The target was a CobW C-terminal domain-containing protein from Mycobacteriales.

Target sequence: MTFTAERPFHPERLEAALAQLQRLLRSKGFFWLASRPDLAAIWSQAGPNLTFEAGAYWSALDMPPGQELVFIGIKLDRPHVRDLLNSALLTDVELDAGPQAWLRYPDPFPHWGAAHEHA

Starting nanobody, numbered sequentially along the chain: EVQLVESGGGLVQPGGSLRLSCTTSTSISSFASVGWYRQAPGKQRELVASILRLGLRFYADSMKGRFTISRDNARNTVFLEMNNLTTEDTAVYYCNAWRGPYSRLGQDYWGQGTQVTVSS

A model of the two together, with the target as the first chain:
Amino acid sequence: MTFTAERPFHPERLEAALAQLQRLLRSKGFFWLASRPDLAAIWSQAGPNLTFEAGAYWSALDMPPGQELVFIGIKLDRPHVRDLLNSALLTDVELDAGPQAWLRYPDPFPHWGAAHEHA
Amino acid sequence: EVQLVESGGGLVQPGGSLRLSCTTSTSISSFASVGWYRQAPGKQRELVASILRLGLRFYADSMKGRFTISRDNARNTVFLEMNNLTTEDTAVYYCNAWRGPYSRLGQDYWGQGTQVTVSS
Repeated sequence: MTFTAERPFHPERLEAALAQLQRLLRSKGFFWLASRPDLAAIWSQAGPNLTFEAGAYWSALDMPPGQELVFIGIKLDRPHVRDLLNSALLTDVELDAGPQAWLRYPDPFPHWGAAHEHA
Repeated sequence: EVQLVESGGGLVQPGGSLRLSCTTSTSISSFASVGWYRQAPGKQRELVASILRLGLRFYADSMKGRFTISRDNARNTVFLEMNNLTTEDTAVYYCNAWRGPYSRLGQDYWGQGTQVTVSS
């Protein structure tokens, strides 16, 4: 199944959605994370194991920011997966608040390729 | 004060396996993540694997299914199973517990580290 959207994901809601998708799925693609809004992020999943990586800046791509994710599985419950991913997208109010507000969203995911530094 | 105690490091031959343990003095569920980082001499500290509070497991791409992170919440312990080790895996391995973005301080806790040496 392919999931596309023209809104970023809320990082906290994306964690919750992925936790409910803990079945053995394969998935991959590009995604737009509100807390890291400038980069086309790279998504790779094999079963319960995830890798998120930094890709190119959206400004360097000849396309608008958005989601393009492919989910692969036997007897995939497509309406359920779609509902969970849609619940992780920014609402109209959140989208209107803009990137300065988005950068303050709690982001539980690992940093891109760099060592984690303590505050 | 949060304390992290690592164990399971040592000397192993190439192709060998090790299991690292990290026991936390407080509940693992109080952290946004608990995981493993490593640092080889002259290199930057890098993520090996992390397990998030909701159970998601993240790995650095270079680990490519050789390493498995797991946890036992009842024992406040996080494990790293390392298989098919090579000399490139030689490093000090650190347990990290992160309060996450929900804490205003964003506090990280680090263990003292355990040496893993892979040599023939």

All structures and binding outcomes here were predicted by computation, and none was measured.

The first variant had serine in place of Ala32, a CDR1 residue with no consistent target contact. The mutation improved predicted binding over the starting design, and this variant became the reference, the design on which further mutations were made and judged. Ser32 rested against target Pro108, and the binder shifted: its Trp98 left Pro108 for target His111 and a hydrogen bond to the backbone of target Asp107, while its Leu54 backbone bonded to target Glu15. The gain may have come from this repositioning more than from the serine's own contact.

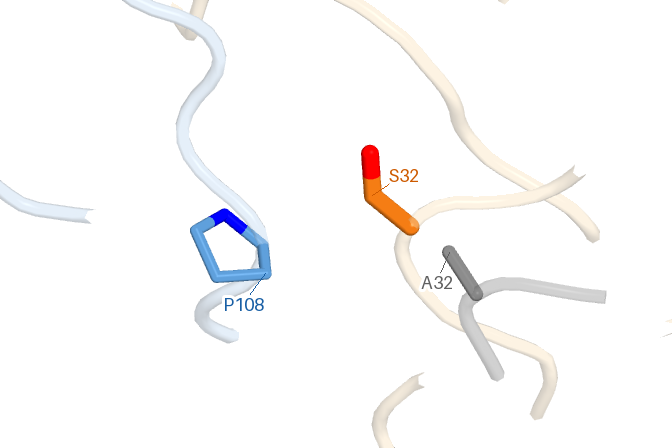
Serine in place of Ala32 beside target Pro108, with the old side chain gray, the new one orange and the target blue. Dashes in these pictures mark polar contacts in a single prediction; only those that persist from model to model count as bonds in the text.

Next came asparagine in place of Tyr102, whose side chain in CDR3 lay against target Arg36, Asp107 and His111. In predicted binding this was a regression from the reference, and tyrosine stayed. Asn102 met target Arg104 and Tyr105 instead. Binder Gly100 lost its backbone hydrogen bond with target Asp107, and binder Trp98 lost target His111, suggesting that the small polar side chain let the loop settle less favorably.

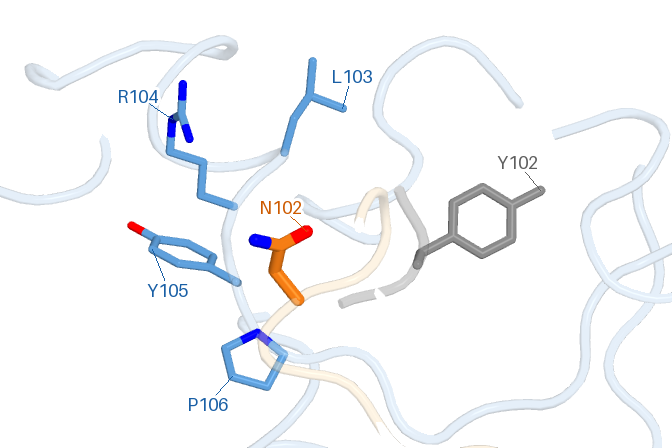
Asparagine in place of Tyr102 near target Leu103 to Pro106, with the old binder laid onto the new pose.

Threonine in place of Leu52 changed a CDR2 residue that touched target Glu15, Pro108 and Phe109. This mutation strengthened modelled binding to the target and was carried forward. Thr52 gave up Phe109 but kept the other contacts and added a hydrogen bond to Glu15, while binder Asp108 gained one to target His111. A small side chain with a hydroxyl probably suited the neighboring carboxylate better than leucine's hydrocarbon did.

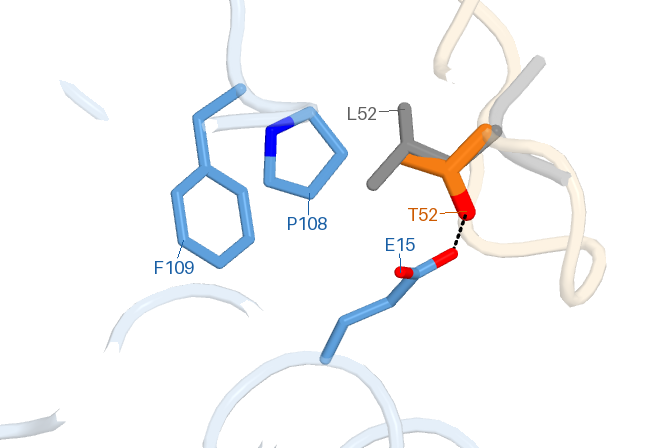
Threonine in place of Leu52, with target Glu15, Pro108 and Phe109.

One variant combined arginine in place of Leu56 with glutamine in place of Tyr102. The CDR2 leucine had contacted target Glu15, Leu18, Ala19 and Gln22, and the tyrosine target Arg36, Asp107 and His111. The complex was predicted to be far looser than with the reference, and both mutations were dropped. No reliable binding arrangement emerged, so there were no new contacts to interpret. Losing nonpolar surface in both loops may have mattered, but neither mutation could be singled out.

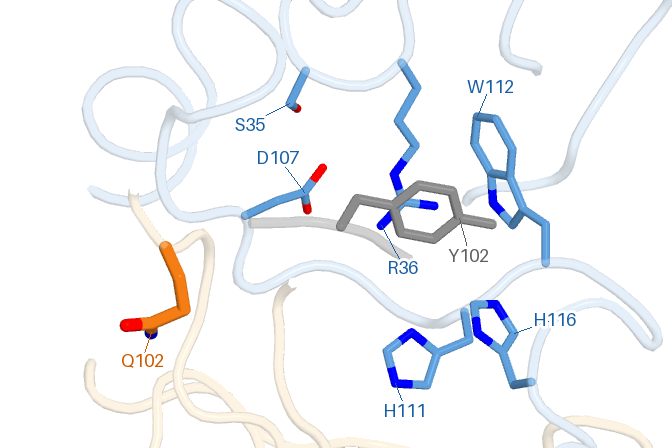
Glutamine in place of Tyr102, laid onto the earlier design's pose near target Arg36, Asp107 and His111.

Leucine in place of Phe58 removed a CDR2 ring that sat among target Leu50, Thr51, Phe52, Phe109 and Pro110. It left the computed interaction about as strong as before, and the reference kept phenylalanine. Leu58 reached all of those residues except Thr51. This largely hydrophobic patch seemed to accept a sizable nonpolar side chain whether or not it was aromatic.

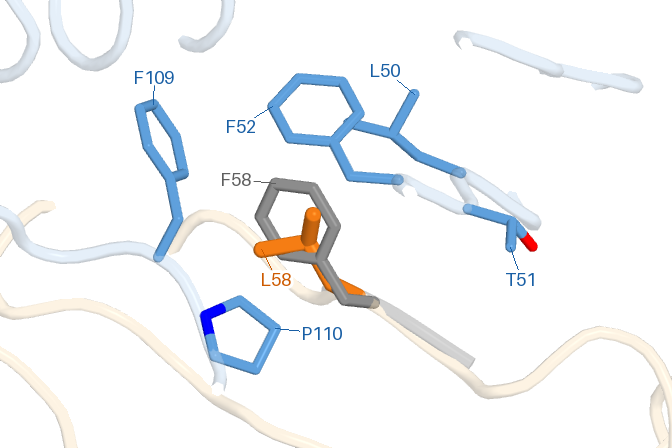
Leucine in place of Phe58, with target Leu50, Thr51, Phe52, Phe109 and Pro110.

Methionine in place of Gly100 added a side chain where the CDR3 backbone hydrogen-bonded to the backbone of target Asp107. The mutation greatly weakened predicted binding and was discarded. Met100 touched target Pro106, and the hydrogen bond was gone. Glycine probably allowed a close approach or a backbone conformation that methionine could not match.

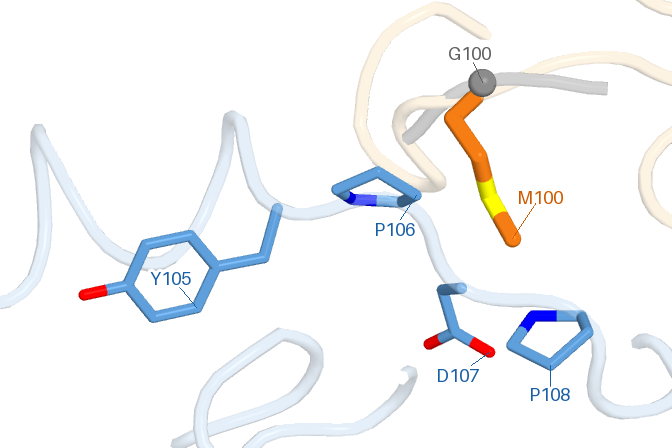
Methionine in place of Gly100, beside target Tyr105 to Pro108.

Leucine in place of Tyr102 again altered the residue lying against target Arg36, Asp107 and His111. The predicted result was essentially no change from the reference, which was retained. Of those partners Leu102 kept only Arg36, while binder Arg57 gained a backbone hydrogen bond with target Leu50. Set beside the asparagine variant, this suggested that nonpolar bulk against Arg36 mattered more than the ring or its hydroxyl.

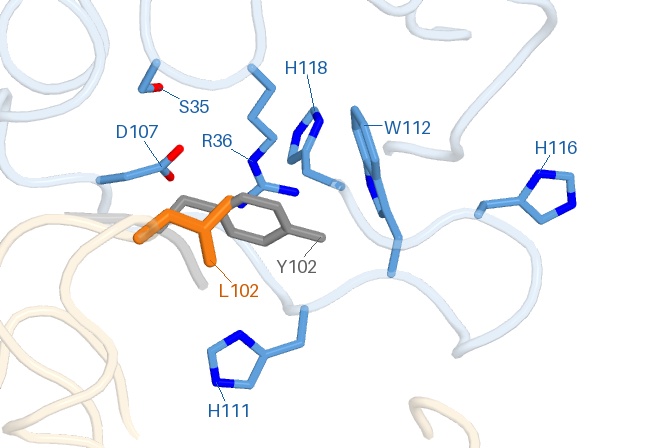
Leucine in place of Tyr102, with target residues including Arg36, Asp107 and His111.

Another variant put glutamate in place of Gly100, the backbone partner of target Asp107. This sharply weakened modelled binding to the target, and glycine stayed. Glu100 only grazed Asp107 and no longer made the hydrogen bond. Repulsion between the acids may have contributed, but uncharged methionine had also fared very poorly, so losing glycine's fit was the likelier common cause.

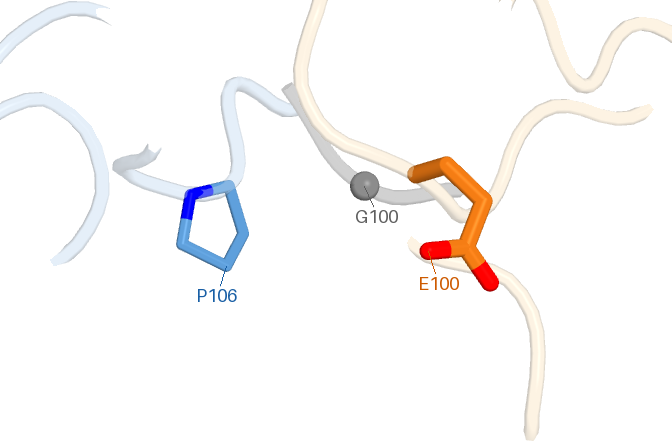
Glutamate in place of Gly100, beside target Pro106.

Histidine in place of Leu56 was paired with tyrosine in place of Gly100. The leucine had lain along target Glu15, Leu18, Ala19 and Gln22, and the glycine had bonded to the backbone of target Asp107. The resulting complex was expected to be much looser than with the reference, and the pair was set aside. The binder could not be placed on the target with confidence. The other variants at position 100 made the loss of glycine a plausible cause, though histidine's share remained unknown.

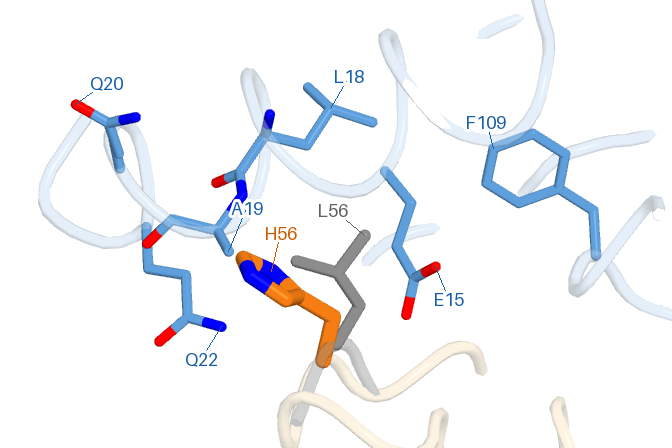
Histidine in place of Leu56, laid onto the earlier design's pose near target Glu15, Leu18, Ala19 and Gln22.

In CDR2, leucine in place of Gly55 came together with glutamine in place of Tyr59. The glycine backbone had hydrogen-bonded to target Gln22. The tyrosine had touched target Asn49 and bonded through its backbone to target Leu50 and Thr51. Together the mutations strengthened the predicted interaction, and this variant became the reference. Both new residues kept their predecessors' contacts, while binder Arg57 gained a backbone hydrogen bond with target Leu50 and binder Asp61 came against target Thr51. Closer pairing with this target strand may have explained the gain, which could not be assigned to either mutation alone.

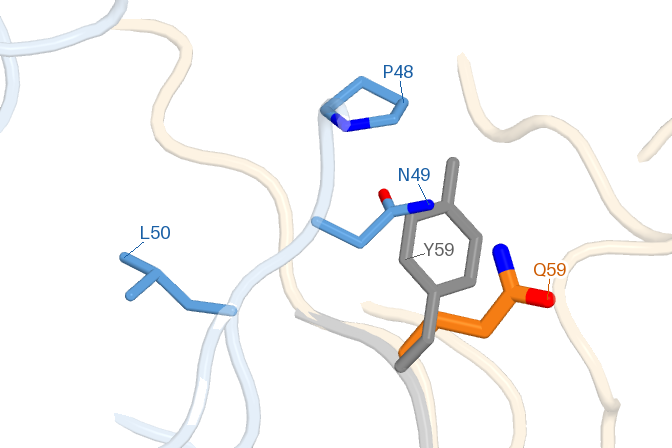
Glutamine in place of Tyr59, with target Pro48, Asn49 and Leu50.

Aspartate in place of Ser33 changed a CDR1 residue that hydrogen-bonded to the backbone of target Pro108. The mutation weakened predicted binding and was not kept. Asp33 still touched Pro108, but without the bond. A proline backbone offers only a carbonyl acceptor, so the likely problem was that a charged aspartate could not donate a hydrogen bond as serine had.

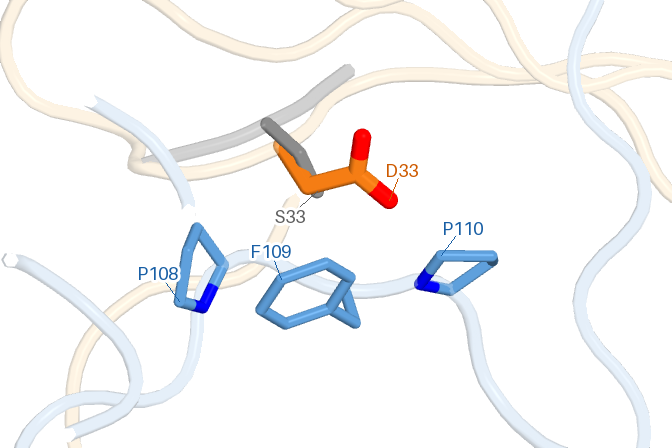
Aspartate in place of Ser33, with target Pro108, Phe109 and Pro110.

Isoleucine in place of Leu56 reshaped a side chain that, in the current reference, contacted target Glu15, Leu18 and Leu50. Computed binding showed no real change, and leucine was retained. Ile56 kept Leu18 and exchanged the others for target Ala19 and Gln22. The surface along this target helix apparently accommodated either branched hydrophobic shape.

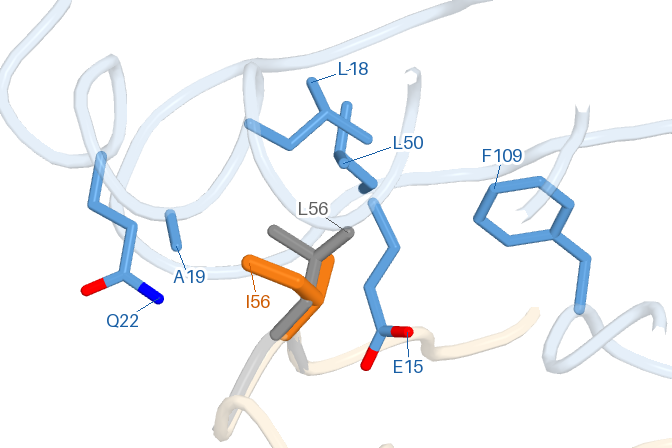
Isoleucine in place of Leu56, with target Glu15, Leu18, Ala19, Gln22 and Leu50.

The next variant carried aspartate in place of Ser50 and valine in place of Ser103. These serines had only brushed target Pro110 and Leu103, respectively. The pair weakened modelled binding to the target and was dropped. Asp50 sat against Pro110, Val103 had no lasting target contact, and binder Trp98 gained contacts with target Pro108 and Pro110. The added contacts did not explain the decline. A charge beside the nonpolar proline ring may have been costly, but the mutations were not tested separately.

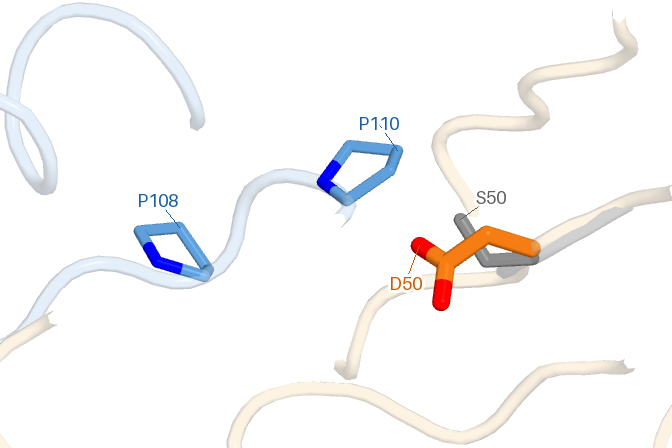
Aspartate in place of Ser50, with target Pro108 and Pro110.

Glycine in place of Pro101 removed a CDR3 ring that rested on target Arg104 and Tyr105. The complex was predicted to be about as tight as with the reference, which kept proline. Gly101 made only faint contacts along target Leu103 to Asp107, while binder Leu105 picked up target Leu103. Either the proline contributed little or the new contact made up for it.

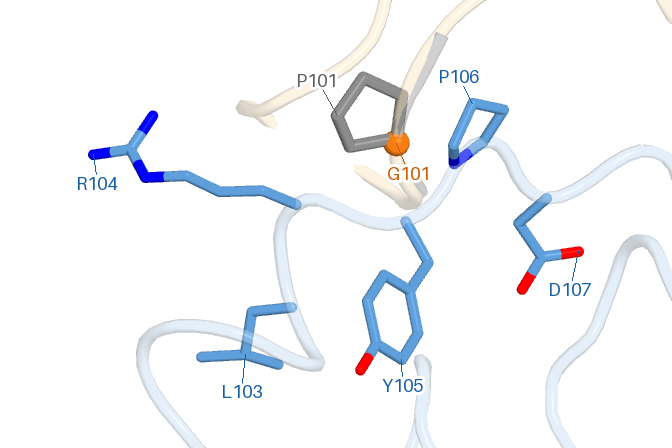
Glycine in place of Pro101, beside target Leu103 to Asp107.

Methionine in place of Thr52 replaced the residue that hydrogen-bonded to target Glu15 and touched both it and target Pro108. It greatly weakened the computed interaction, and threonine stayed. Met52 contacted target Glu15, Pro108 and Phe109 without that hydrogen bond, just as the original leucine had. Binder Gln59 and Asp61 also lost their bonds to target Thr51. The site appeared to favor a small hydrogen-bond donor, and the longer side chain may have disturbed the seating of CDR2.

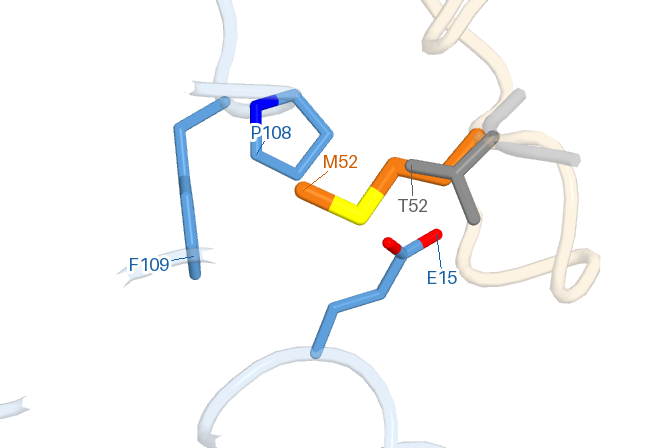
Methionine in place of Thr52, with target Glu15, Pro108 and Phe109.

Tyrosine in place of Gln59, a reversion, was combined with proline in place of Tyr102. The glutamine had touched target Asn49 and made backbone bonds to target Leu50 and Thr51. Tyr102 had contacted target Arg36, Asp107 and His111 and bonded to the backbone of target Trp112. The mutations weakened predicted binding, and neither was kept. Tyr59 preserved the glutamine's contacts, whereas Pro102 reached only target Ser35 and Asp107. Some packing in and near CDR2 was lost too. Leaving Arg36 fitted the earlier pattern at position 102, but the reversion could also have contributed.

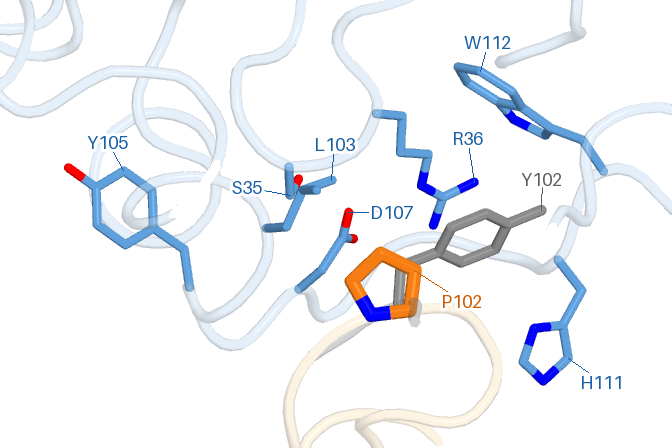
Proline in place of Tyr102, with target residues including Ser35, Arg36, Asp107, His111 and Trp112.

Lysine in place of Leu56 was tried with methionine in place of Ser103. The leucine had sat against target Glu15, Leu18 and Leu50, while the serine had scarcely reached target Leu103. The prediction was a large regression from the reference, and both mutations were discarded. No dependable complex was obtained, leaving the cause uncertain. A charge at position 56 may have suited the target's leucines poorly, although a role for the methionine could not be excluded.

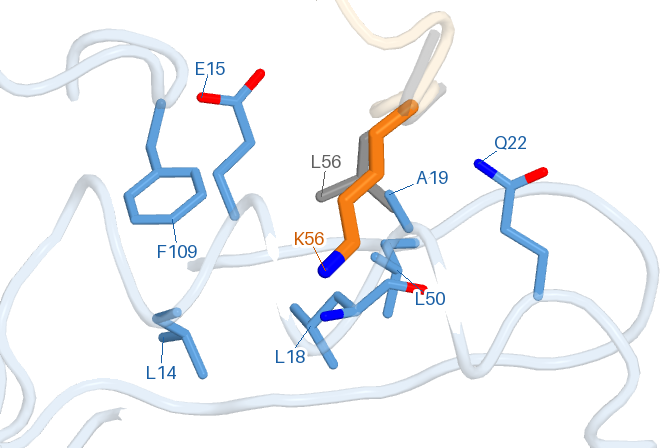
Lysine in place of Leu56, laid onto the earlier design's pose near target Glu15, Leu18 and Leu50.

The best design overall carried serine in place of Ala32, threonine in place of Leu52, leucine in place of Gly55 and glutamine in place of Tyr59. Its interface was modelled with confidence, and it was predicted to bind far better than the starting nanobody.

Final sequence: EVQLVESGGGLVQPGGSLRLSCTTSTSISSFSSVGWYRQAPGKQRELVASITRLLLRFQADSMKGRFTISRDNARNTVFLEMNNLTTEDTAVYYCNAWRGPYSRLGQDYWGQGTQVTVSS

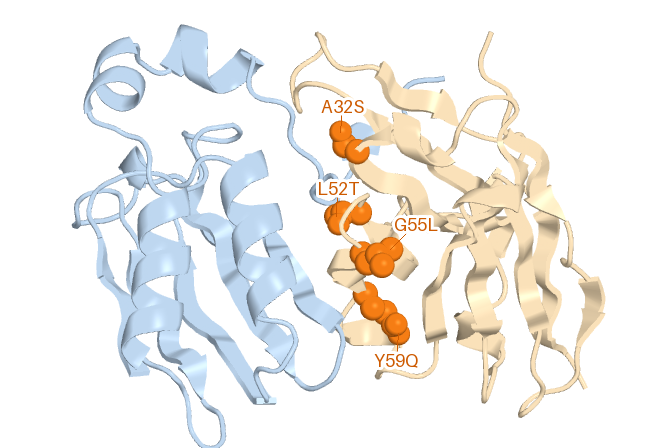
The whole final complex, with the target pale blue, the binder pale orange and the side chains that differ from the start as orange spheres.

The predictions favored a binder that followed the target's Asp107 to His111 loop closely, with glycine at binder position 100 pairing with the Asp107 backbone and serines at 32 and 33 meeting Pro108. In CDR2 they favored a small hydrogen-bond donor, threonine, at 52 for target Glu15, and nonpolar side chains at 56 (leucine or isoleucine) and 58 (phenylalanine or leucine). Binder positions 57 and 59 held the target strand at Leu50 through their backbones, and binder Leu55 and Gln59 were favored as a pair. At binder position 102, tyrosine or leucine served against target Arg36, while position 101 tolerated glycine.

The predictions disfavored replacing binder Gly100, a long nonpolar side chain at 52, aspartate at 33 and asparagine at 102. Basic or polar residues at 56, aspartate at 50 and proline at 102 also warranted caution, though each was seen only alongside another mutation.